# Antibody variants against a bacterial DUF2513 protein

The target was a bacterial DUF2513 domain-containing protein. Its modelled binding site combined the N-terminus, neighbouring helices bearing acidic and hydrophobic side chains, and several loops.

Target sequence: MKRDMDLIRAMVIALENSHLNGLPDVDKAEFNYHAQLLIEAGLAEGALAPAQRGIPTAALLWRLTWLGHDFADAIRNDTIWNSAKEKVIKPSASWTFGVLLDFLKLEIRRHIPGLE

Starting antibody Fv: VH: EVQLVESGGGLVQPGGSLRLSCAASGFTISDDDMNWVRQAPGKGLEWVGEIGDKLEGGTTHYAESVKGRFTISRDDSKNSLYLQMNSLKTEDTAVYYCARDPDSYSEGTDDELAKAPWGQGTTVTVSS VL: DIVMTQTPLSLSVTPGQPASISCKSSQSLRSFSGINYLNWVLQKPGQSPQRLIYEATNRDSGVPDRFSGSGSGTDFTLKISRVEAEDVGVYYCMQYKIDWTFGQGTKLEIK

Predicted structure:
């Protein structure tokens, strides 16, 4: 299944407010696969039922980790998120999550007056 | 230029083994999900399996018809994809293609690089 | 598994006339971002498959504008506005949301 980074963003933001076992108008397979990715990346804590074809048959996310909260804070800003998609995600076939995190940290600093 | 070149096909007896290779150029094979597809003589296209990109940890998935008998692997140092086929059956007779995940090149793929999304294929014949 | 059902399986067309091929999936192929994970692939006689349409509606480079893809979710259509002799071959719809699944193919012939 394809990784959808806009869905990752939506799930992280939603998880700040409540536990998640789905999102409106999101297929269960699509939700469960991305929940697995959030747990693997260390952004969220939750439970996954055994997978079929690499996709968990059920998923429950109950909170963001510390790193997950930092990620949420960075990506909530549309300008920063669009910049990350334009400069890291879209143009690079070899981007890593670590590179994305480093980029987000730099973009946050550029948007804080006086920290330059 | 993006190219995929399959090799390693041949004639093999039922119960035998073959290893197919797919050499990639013009892109880094571990950045994309990679797939094997086959076509039996006079039949349609059939998906065989995939190996996930390096972000997915290179996880593999297979069609039920080949699960437990076929293994997909990749060698990043050779920029190559492999299909190990064991316990071959006459039903496995086909042309085998390797292919990139279509989404890997949706943007900007319409230029000079677009002409090799599929290789020429390599023929496997399983017959006694 | 996502089942792809393609109709018709065979199509005989007088040159210059339109053609239409339908593809239906057992599950929605649409992503959260609204992308439809459906391609149309043509295999000309004696050749390897080649992509014509990606993401349901976008033509690949070099594909004539007489080819158009439409649809969303579970129902998709490939149209050829004026069939030419070079268009002969087998057309497959293909989903790539969860693994890959092909339709049965539509053989296009010139009448």
């Amino acid at each position: 299944m394809k990784r959808d980074m806009d869905l990752i963003r939506a799930m992280v933001i939603a998880l700040e407010n409540s536990h998640l076992n789905g999102l409106p108008d999101v297929d269960k397979a699509e939700f469960n696969y991305h929940a697995q990715l959030l747990i693997e990346a260390g952004l969220a804590e939750g439970a996954l039922a055994p997978a079929q074809r690499g996709i968990p048959t059920a998923a429950l996310l109950w909170r963001l980790t510390w790193l997950g909260h930092d990620f949420a804070d960075a990506i909530r800003n549309d300008t920063i998120w669009n910049s990350a998609k334009e400069k890291v995600i879209k143009p690079s076939a070899s981007w890593t999550f670590g590179v994305l995190l480093d980029f987000l940290k730099l973009e946050i600093r550029r948007h804080i007056p006086g920290l330059e | 230029e993006v190219q995929l070149v399959e090799s390693g096909g041949g004639l093999v007896q039922p119960g035998g083994s073959l290893r197919l290779s797919c050499a990639a150029s013009g892109f880094t094979i571990s950045d994309d999900d990679m797939n094997w597809v086959r076509q039996a003589p006079g039949k349609g296209l059939e998906w065989v399996g995939e190996i996930g990109d390096k972000l997915e940890g290179g996880t593999t998935h297979y069609a039920e018809s080949v699960k437990g008998r076929f293994t997909i692997s990749r060698d990043d140092s050779k920029n190559s994809l492999y299909l190990q086929m064991n316990s071959l059956k006459t039903e496995d007779t086909a042309v085998y293609y390797c292919a990139r995940d279509p989404d890997s090149y949706s943007e900007g793929t319409d230029d000079e690089l677009a002409k090799a999304p599929w290789g020429q294929g390599t023929t496997v014949t399983v017959s006694s | 598994d996502i089942v792809m059902t393609q109709t018709p399986l065979s199509l005989s067309v007088t040159p210059g006339q339109p053609a239409s091929i339908s593809c239906k999936s057992s599950q929605s192929l649409r992503s959260f971002s609204g992308i439809n994970y459906l391609n149309w692939v043509l295999q000309k006689p004696g050749q390897s498959p080649q992509r014509l349409i990606y993401e349901a509606t976008n033509r690949d480079s070099g594909v004539p504008d007489r080819f158009s893809g439409s649809g969303s979710g579970t129902d998709f259509t490939l149209k050829i506005s004026r069939v030419e002799a070079e268009d002969v071959g087998v057309y497959y719809c293909m989903q790539y949301k969860i693994d890959w699944t092909f339709g049965q193919g539509t053989k296009l012939e010139i009448k």

All structures and outcomes here were computed from predicted interfaces, and none was measured. Antibody residues carry H: or L: for the heavy or light chain, numbered sequentially along each, while target residues have no prefix. Each step made one mutation in the working design, the best variant up to that point.

## 1. L:Phe32 to Trp

L:Phe32, in CDR-L1, became tryptophan. The starting design had no reliable placement on the target, so the phenylalanine's partners were unknown. The predicted outcome, relative to the working design, was a loss. Tryptophan kept the aromatic character and added bulk, but the complex remained too uncertain to show a clash.

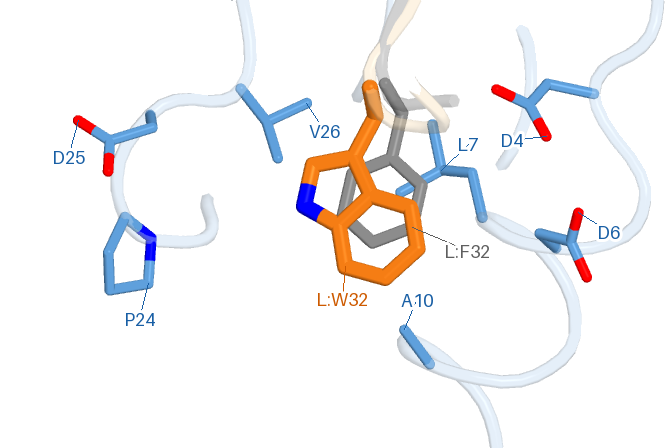
L:Phe32 (gray) to Trp (orange), with target residues in blue, including Asp6, Leu7, Ala10 and Val26. Only one of the repeated predictions is pictured each time, with dashes for its possible hydrogen bonds; the text counts only contacts that most of the models share.

## 2. L:Phe32 to Ile

The same phenylalanine became isoleucine, trading a flat ring for a branched aliphatic group. This variant was predicted to perform worse than the working design. No contacts could be assigned, though the result suggested that hydrophobicity alone was not enough here.

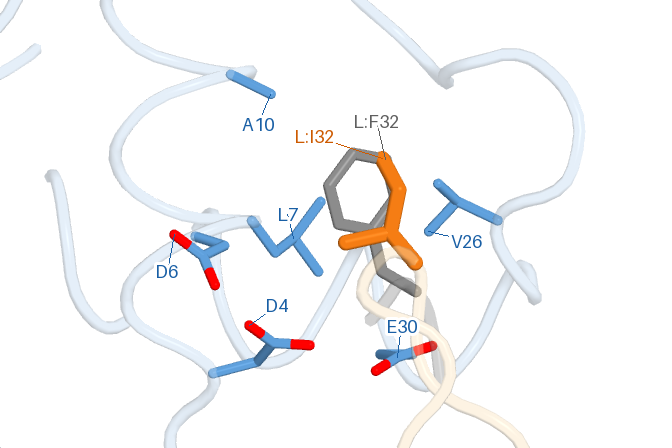
L:Phe32 to Ile, with target Asp6, Leu7, Ala10, Val26 and Glu30.

## 3. H:Asp103 to Arg

In CDR-H3, H:Asp103, whose partners were also unknown, became arginine. The computed effect was reduced engagement of the target. The mutation both reversed a charge and lengthened the side chain, and without a dependable pose neither could be singled out.

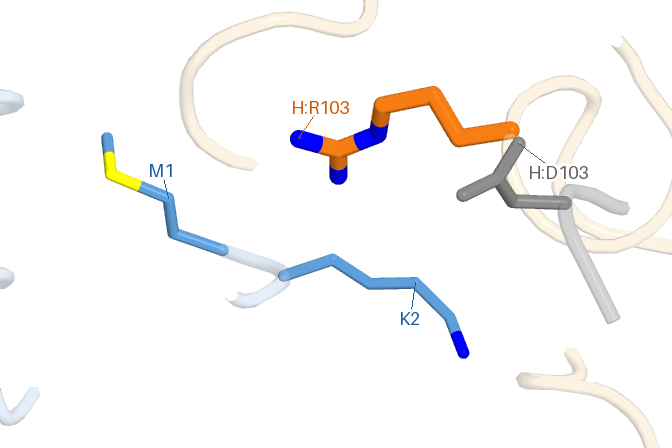
H:Asp103 to Arg, with target Met1 and Lys2.

## 4. L:Phe32 to Met

Back in CDR-L1, L:Phe32 became methionine, a flexible, unbranched hydrophobic residue. The variant lost predicted affinity. Its placement stayed uncertain, but flexibility was apparently no substitute for the shape of the phenyl ring.

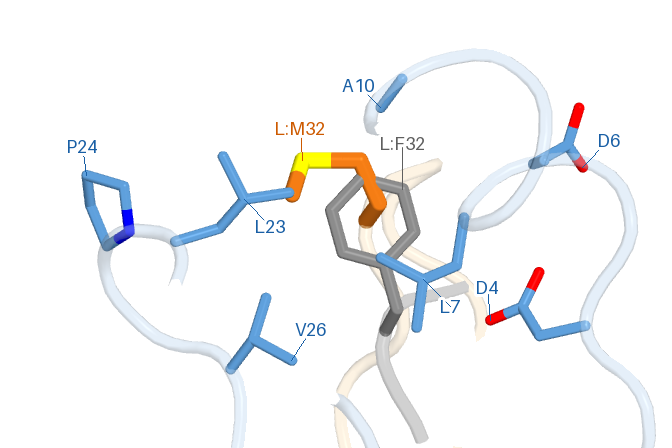
L:Phe32 to Met, with target Leu7, Ala10, Leu23, Pro24 and Val26.

## 5. L:Ser33 to His

The adjacent L:Ser33, likewise without assigned contacts, became histidine. Against the working design, the modelled result was a loss. An imidazole needs more room than a hydroxyl, but no trustworthy geometry emerged to test that explanation.

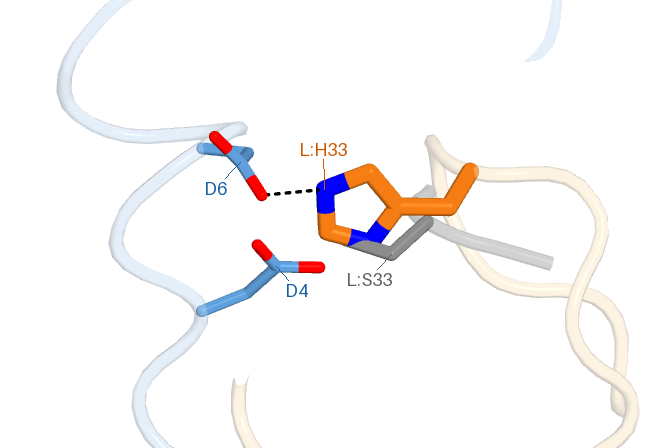
L:Ser33 to His, with target Asp4 and Asp6.

## 6. L:Phe32 to Pro

L:Phe32 became proline, which restricts the backbone and removes its amide hydrogen. The variant fared worse in prediction, again without a settled pose. Since larger, branched, flexible and rigid replacements had all fallen short, phenylalanine's particular size and shape probably mattered. The starting sequence remained the working design.

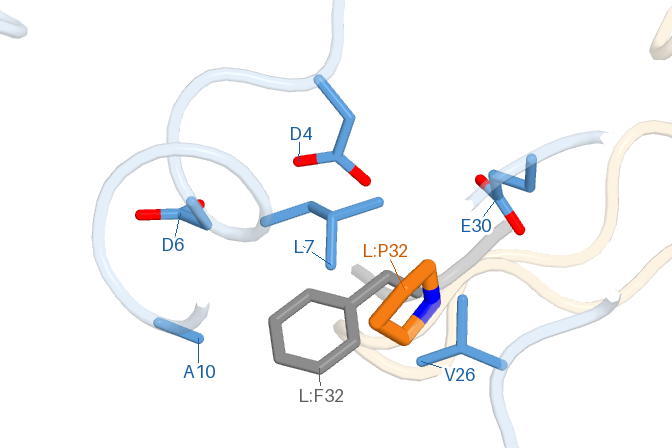
L:Phe32 to Pro, with target Asp6, Leu7, Ala10, Val26 and Glu30.

## 7. L:Lys97 to Tyr

In CDR-L3, L:Lys97, which had no defined partners, became tyrosine. Predicted engagement improved greatly, and the mutation was carried forward.

The complex now had a well-defined pose. L:Tyr97 lay against target Met1 and Asp27 and hydrogen-bonded to Asp27 and Glu30. Lysine might seem the natural partner for two acids, but tyrosine probably suited this spot because its ring supplied a packing surface while holding a hydroxyl within reach of both.

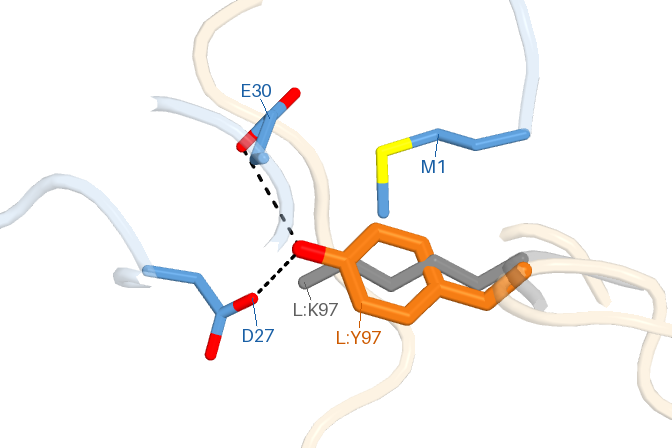
L:Lys97 to Tyr, with target Met1, Asp27 and Glu30.

## 8. L:Tyr37 to Lys

L:Tyr37 in CDR-L1, which rested against target Lys2, became lysine. The variant lost a great deal of predicted affinity, and the antibody could no longer be placed reliably. An aromatic face can support a lysine's long side chain, so the mutation probably removed that support while bringing two positive charges together.

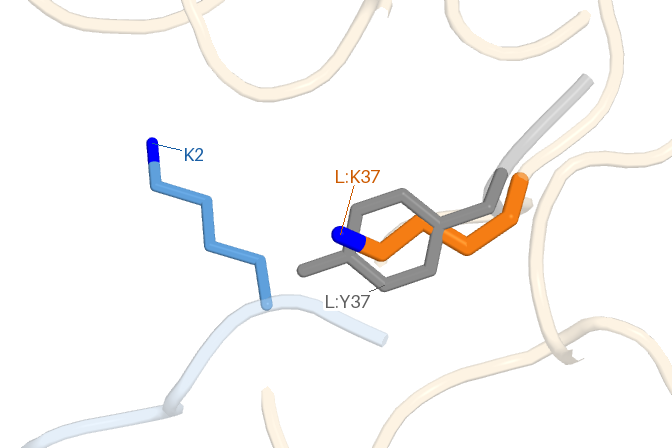
L:Tyr37 to Lys, with target Lys2.

## 9. L:Ser31 to Tyr

L:Ser31 in CDR-L1, which only grazed target Asp4 and Glu30, became tyrosine. The computed outcome was a large loss relative to the working design. The pose became uncertain, leaving no new contacts to interpret. Plausibly the ring was too large for the space the serine had occupied.

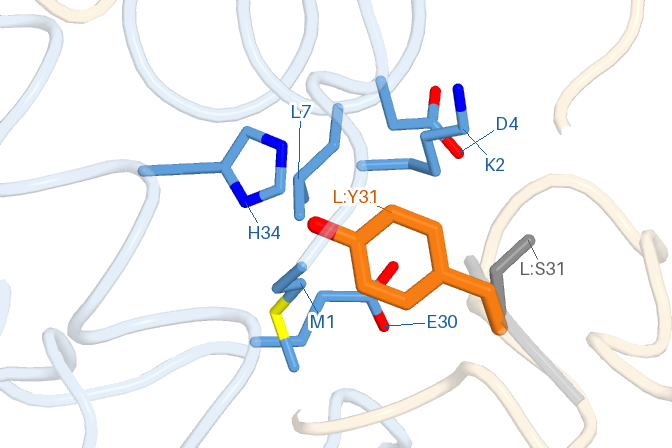
L:Ser31 to Tyr, laid onto the earlier design's pose, with target Asp4, Leu7, Glu30 and His34.

## 10. H:Ser106 to Arg

H:Ser106 in CDR-H3, which made no consistent contact with the target, became arginine. This variant was predicted to bind better than the working design and replaced it.

The arginine itself only brushed target Lys90 and Ala93. Over in CDR-H2, however, H:Asp53 and H:Glu56 gained salt bridges to target Arg3, and H:Glu56 settled against Tyr33. The benefit may therefore have been indirect, through a change in how the heavy chain sat.

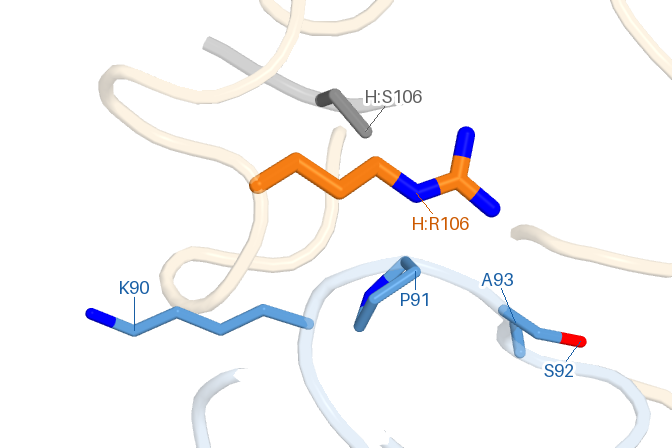
H:Ser106 to Arg, with target Lys90, Pro91, Ser92 and Ala93.

## 11. L:Ser33 to Thr

L:Ser33, now seen hydrogen-bonding to target Asp4, became threonine. Modelled engagement fell below that of the working design. Threonine kept the hydrogen bond and added packing against Asp6, while H:Glu56 lost its packing on Tyr33. These contacts did not clearly explain the loss, although both threonine and histidine were consistent with a preference for something smaller.

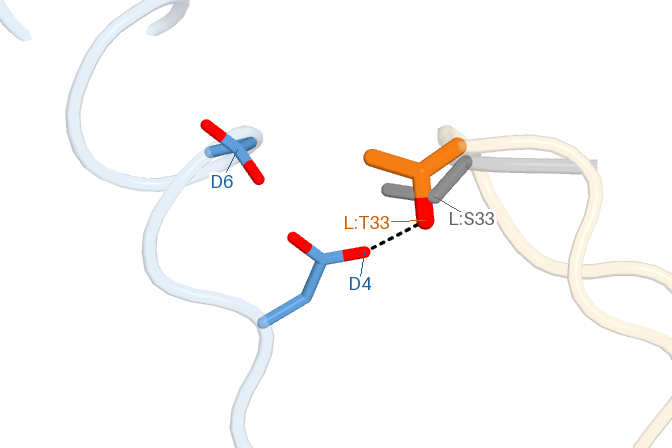
L:Ser33 to Thr, with target Asp4 and Asp6.

## 12. H:Asp31 to Leu

H:Asp31 in CDR-H1, which sat against target Ala93, became leucine. The variant lost predicted affinity.

Leucine contacted Ser94 instead, and H:Arg106 gained a hydrogen bond to the Ala93 backbone. Meanwhile, H:Asp53 lost its salt bridge to Arg3, and H:Leu55 came away from Arg3 and Trp95. The disruption of CDR-H2 probably outweighed the new contacts.

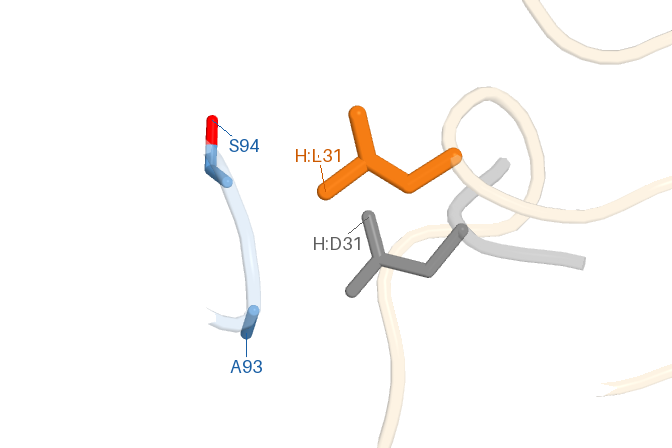
H:Asp31 to Leu, with target Ala93 and Ser94.

## 13. L:Ser31 to Thr

L:Ser31, still in glancing contact with target Asp4 and Glu30, became threonine. The predicted outcome was a wash, and the working design kept its serine. Threonine made the same light contacts, suggesting room for a methyl group where tyrosine's ring had not been tolerated. The packing of H:Glu56 on Tyr33 disappeared here too, so that contact alone seemed to count for little.

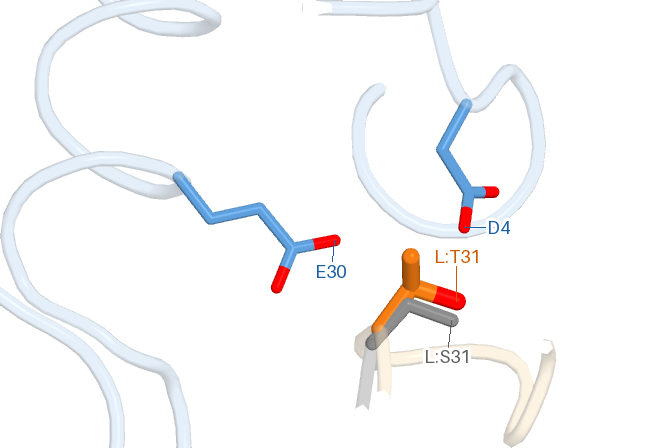
L:Ser31 to Thr, with target Asp4 and Glu30.

## 14. L:Tyr97 to Asn

L:Tyr97, which lay against target Met1 and hydrogen-bonded to Asp27 and Glu30, became asparagine. The variant performed worse than the working design in prediction.

Asparagine only skimmed Met1 and Lys2 and bonded to neither acid. Elsewhere, H:Lys54 gained a hydrogen bond to Ser94 and H:Glu56 lost its packing on Tyr33. Taken with the original lysine, this suggested that polarity was insufficient without tyrosine's ring and reach.

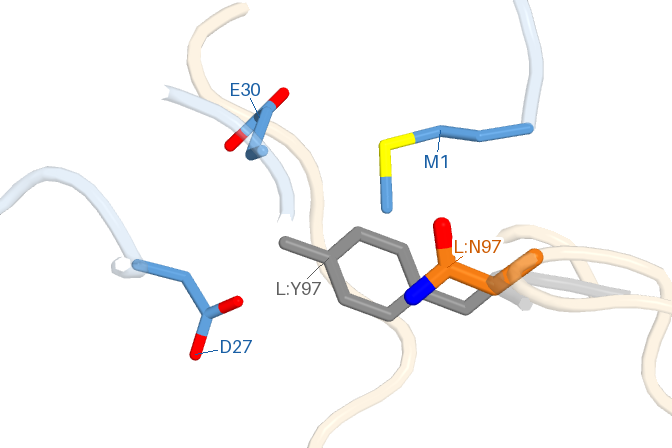
L:Tyr97 to Asn, with target Met1, Asp27 and Glu30.

## 15. H:Gly52 to Lys

H:Gly52 in CDR-H2, which had no persistent target contact, became lysine. Computed engagement improved, and the mutation was kept.

The lysine hydrogen-bonded to target Tyr33 and the backbone of Met1. H:Asp31 also gained packing against Ser92, while H:Glu56 gave up its packing on Tyr33. The long side chain probably spanned a gap that glycine had left open, bringing a donor to two available acceptors.

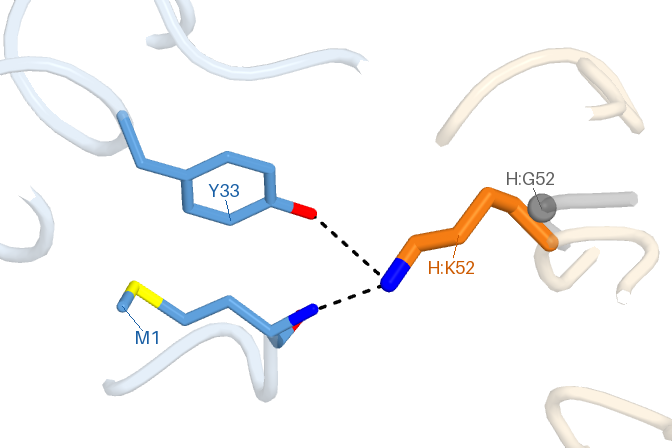
H:Gly52 to Lys, with target Met1 and Tyr33.

## What the predictions favored

The best design combined L:Lys97 to Tyr, H:Ser106 to Arg and H:Gly52 to Lys. It had a confidently modelled interface and was predicted to bind far better than the start.

Final sequence: VH: EVQLVESGGGLVQPGGSLRLSCAASGFTISDDDMNWVRQAPGKGLEWVGEIKDKLEGGTTHYAESVKGRFTISRDDSKNSLYLQMNSLKTEDTAVYYCARDPDSYREGTDDELAKAPWGQGTTVTVSS VL: DIVMTQTPLSLSVTPGQPASISCKSSQSLRSFSGINYLNWVLQKPGQSPQRLIYEATNRDSGVPDRFSGSGSGTDFTLKISRVEAEDVGVYYCMQYYIDWTFGQGTKLEIK

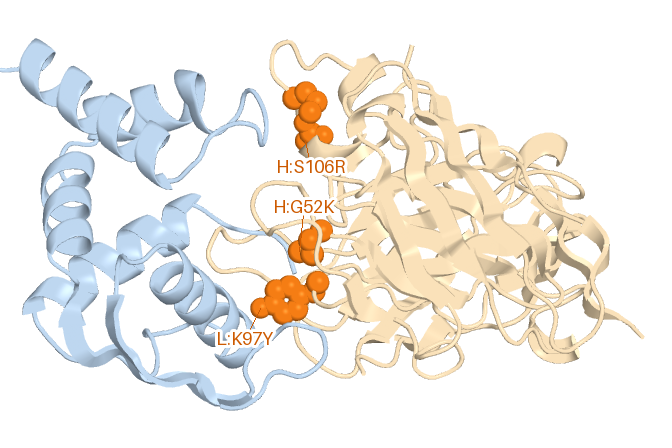
The whole final complex, with the target pale blue, the antibody pale orange and side chains differing from the start as orange spheres.

On the light chain, the predictions favored three aromatics. L:Tyr97 combined packing on target Met1 with hydrogen bonds to Asp27 and Glu30, L:Tyr37 supported Lys2, and L:Phe32 covered Asp6, Leu7, Ala10 and Val26. Small hydroxyl residues suited the positions flanking that phenylalanine, with threonine tolerated in place of L:Ser31 and serine preferred at L:Ser33, opposite Asp4.

The target's basic residues were met by acids. Lys2 paired with H:Asp101 and H:Asp103, which in hindsight may explain the cost of arginine at the latter. Arg3 paired with H:Asp53 and H:Glu56, and Arg53 with L:Asp1 and L:Asp99. H:Leu55 added hydrophobic packing on Trp95, as did L:Ile98 on Met1 and Ile55. Of these antibody positions, only H:Asp103 was varied.

The predictions also favored a long hydrogen-bond donor at H:Lys52, the apparently indirect contribution of H:Arg106, and the short, polar H:Asp31 beside target Ser92 and Ala93. They argued against replacing the three aromatics, crowding the CDR-L1 serines, putting positive charge beside target Lys2, or accepting new packing at the expense of the contacts around Arg3.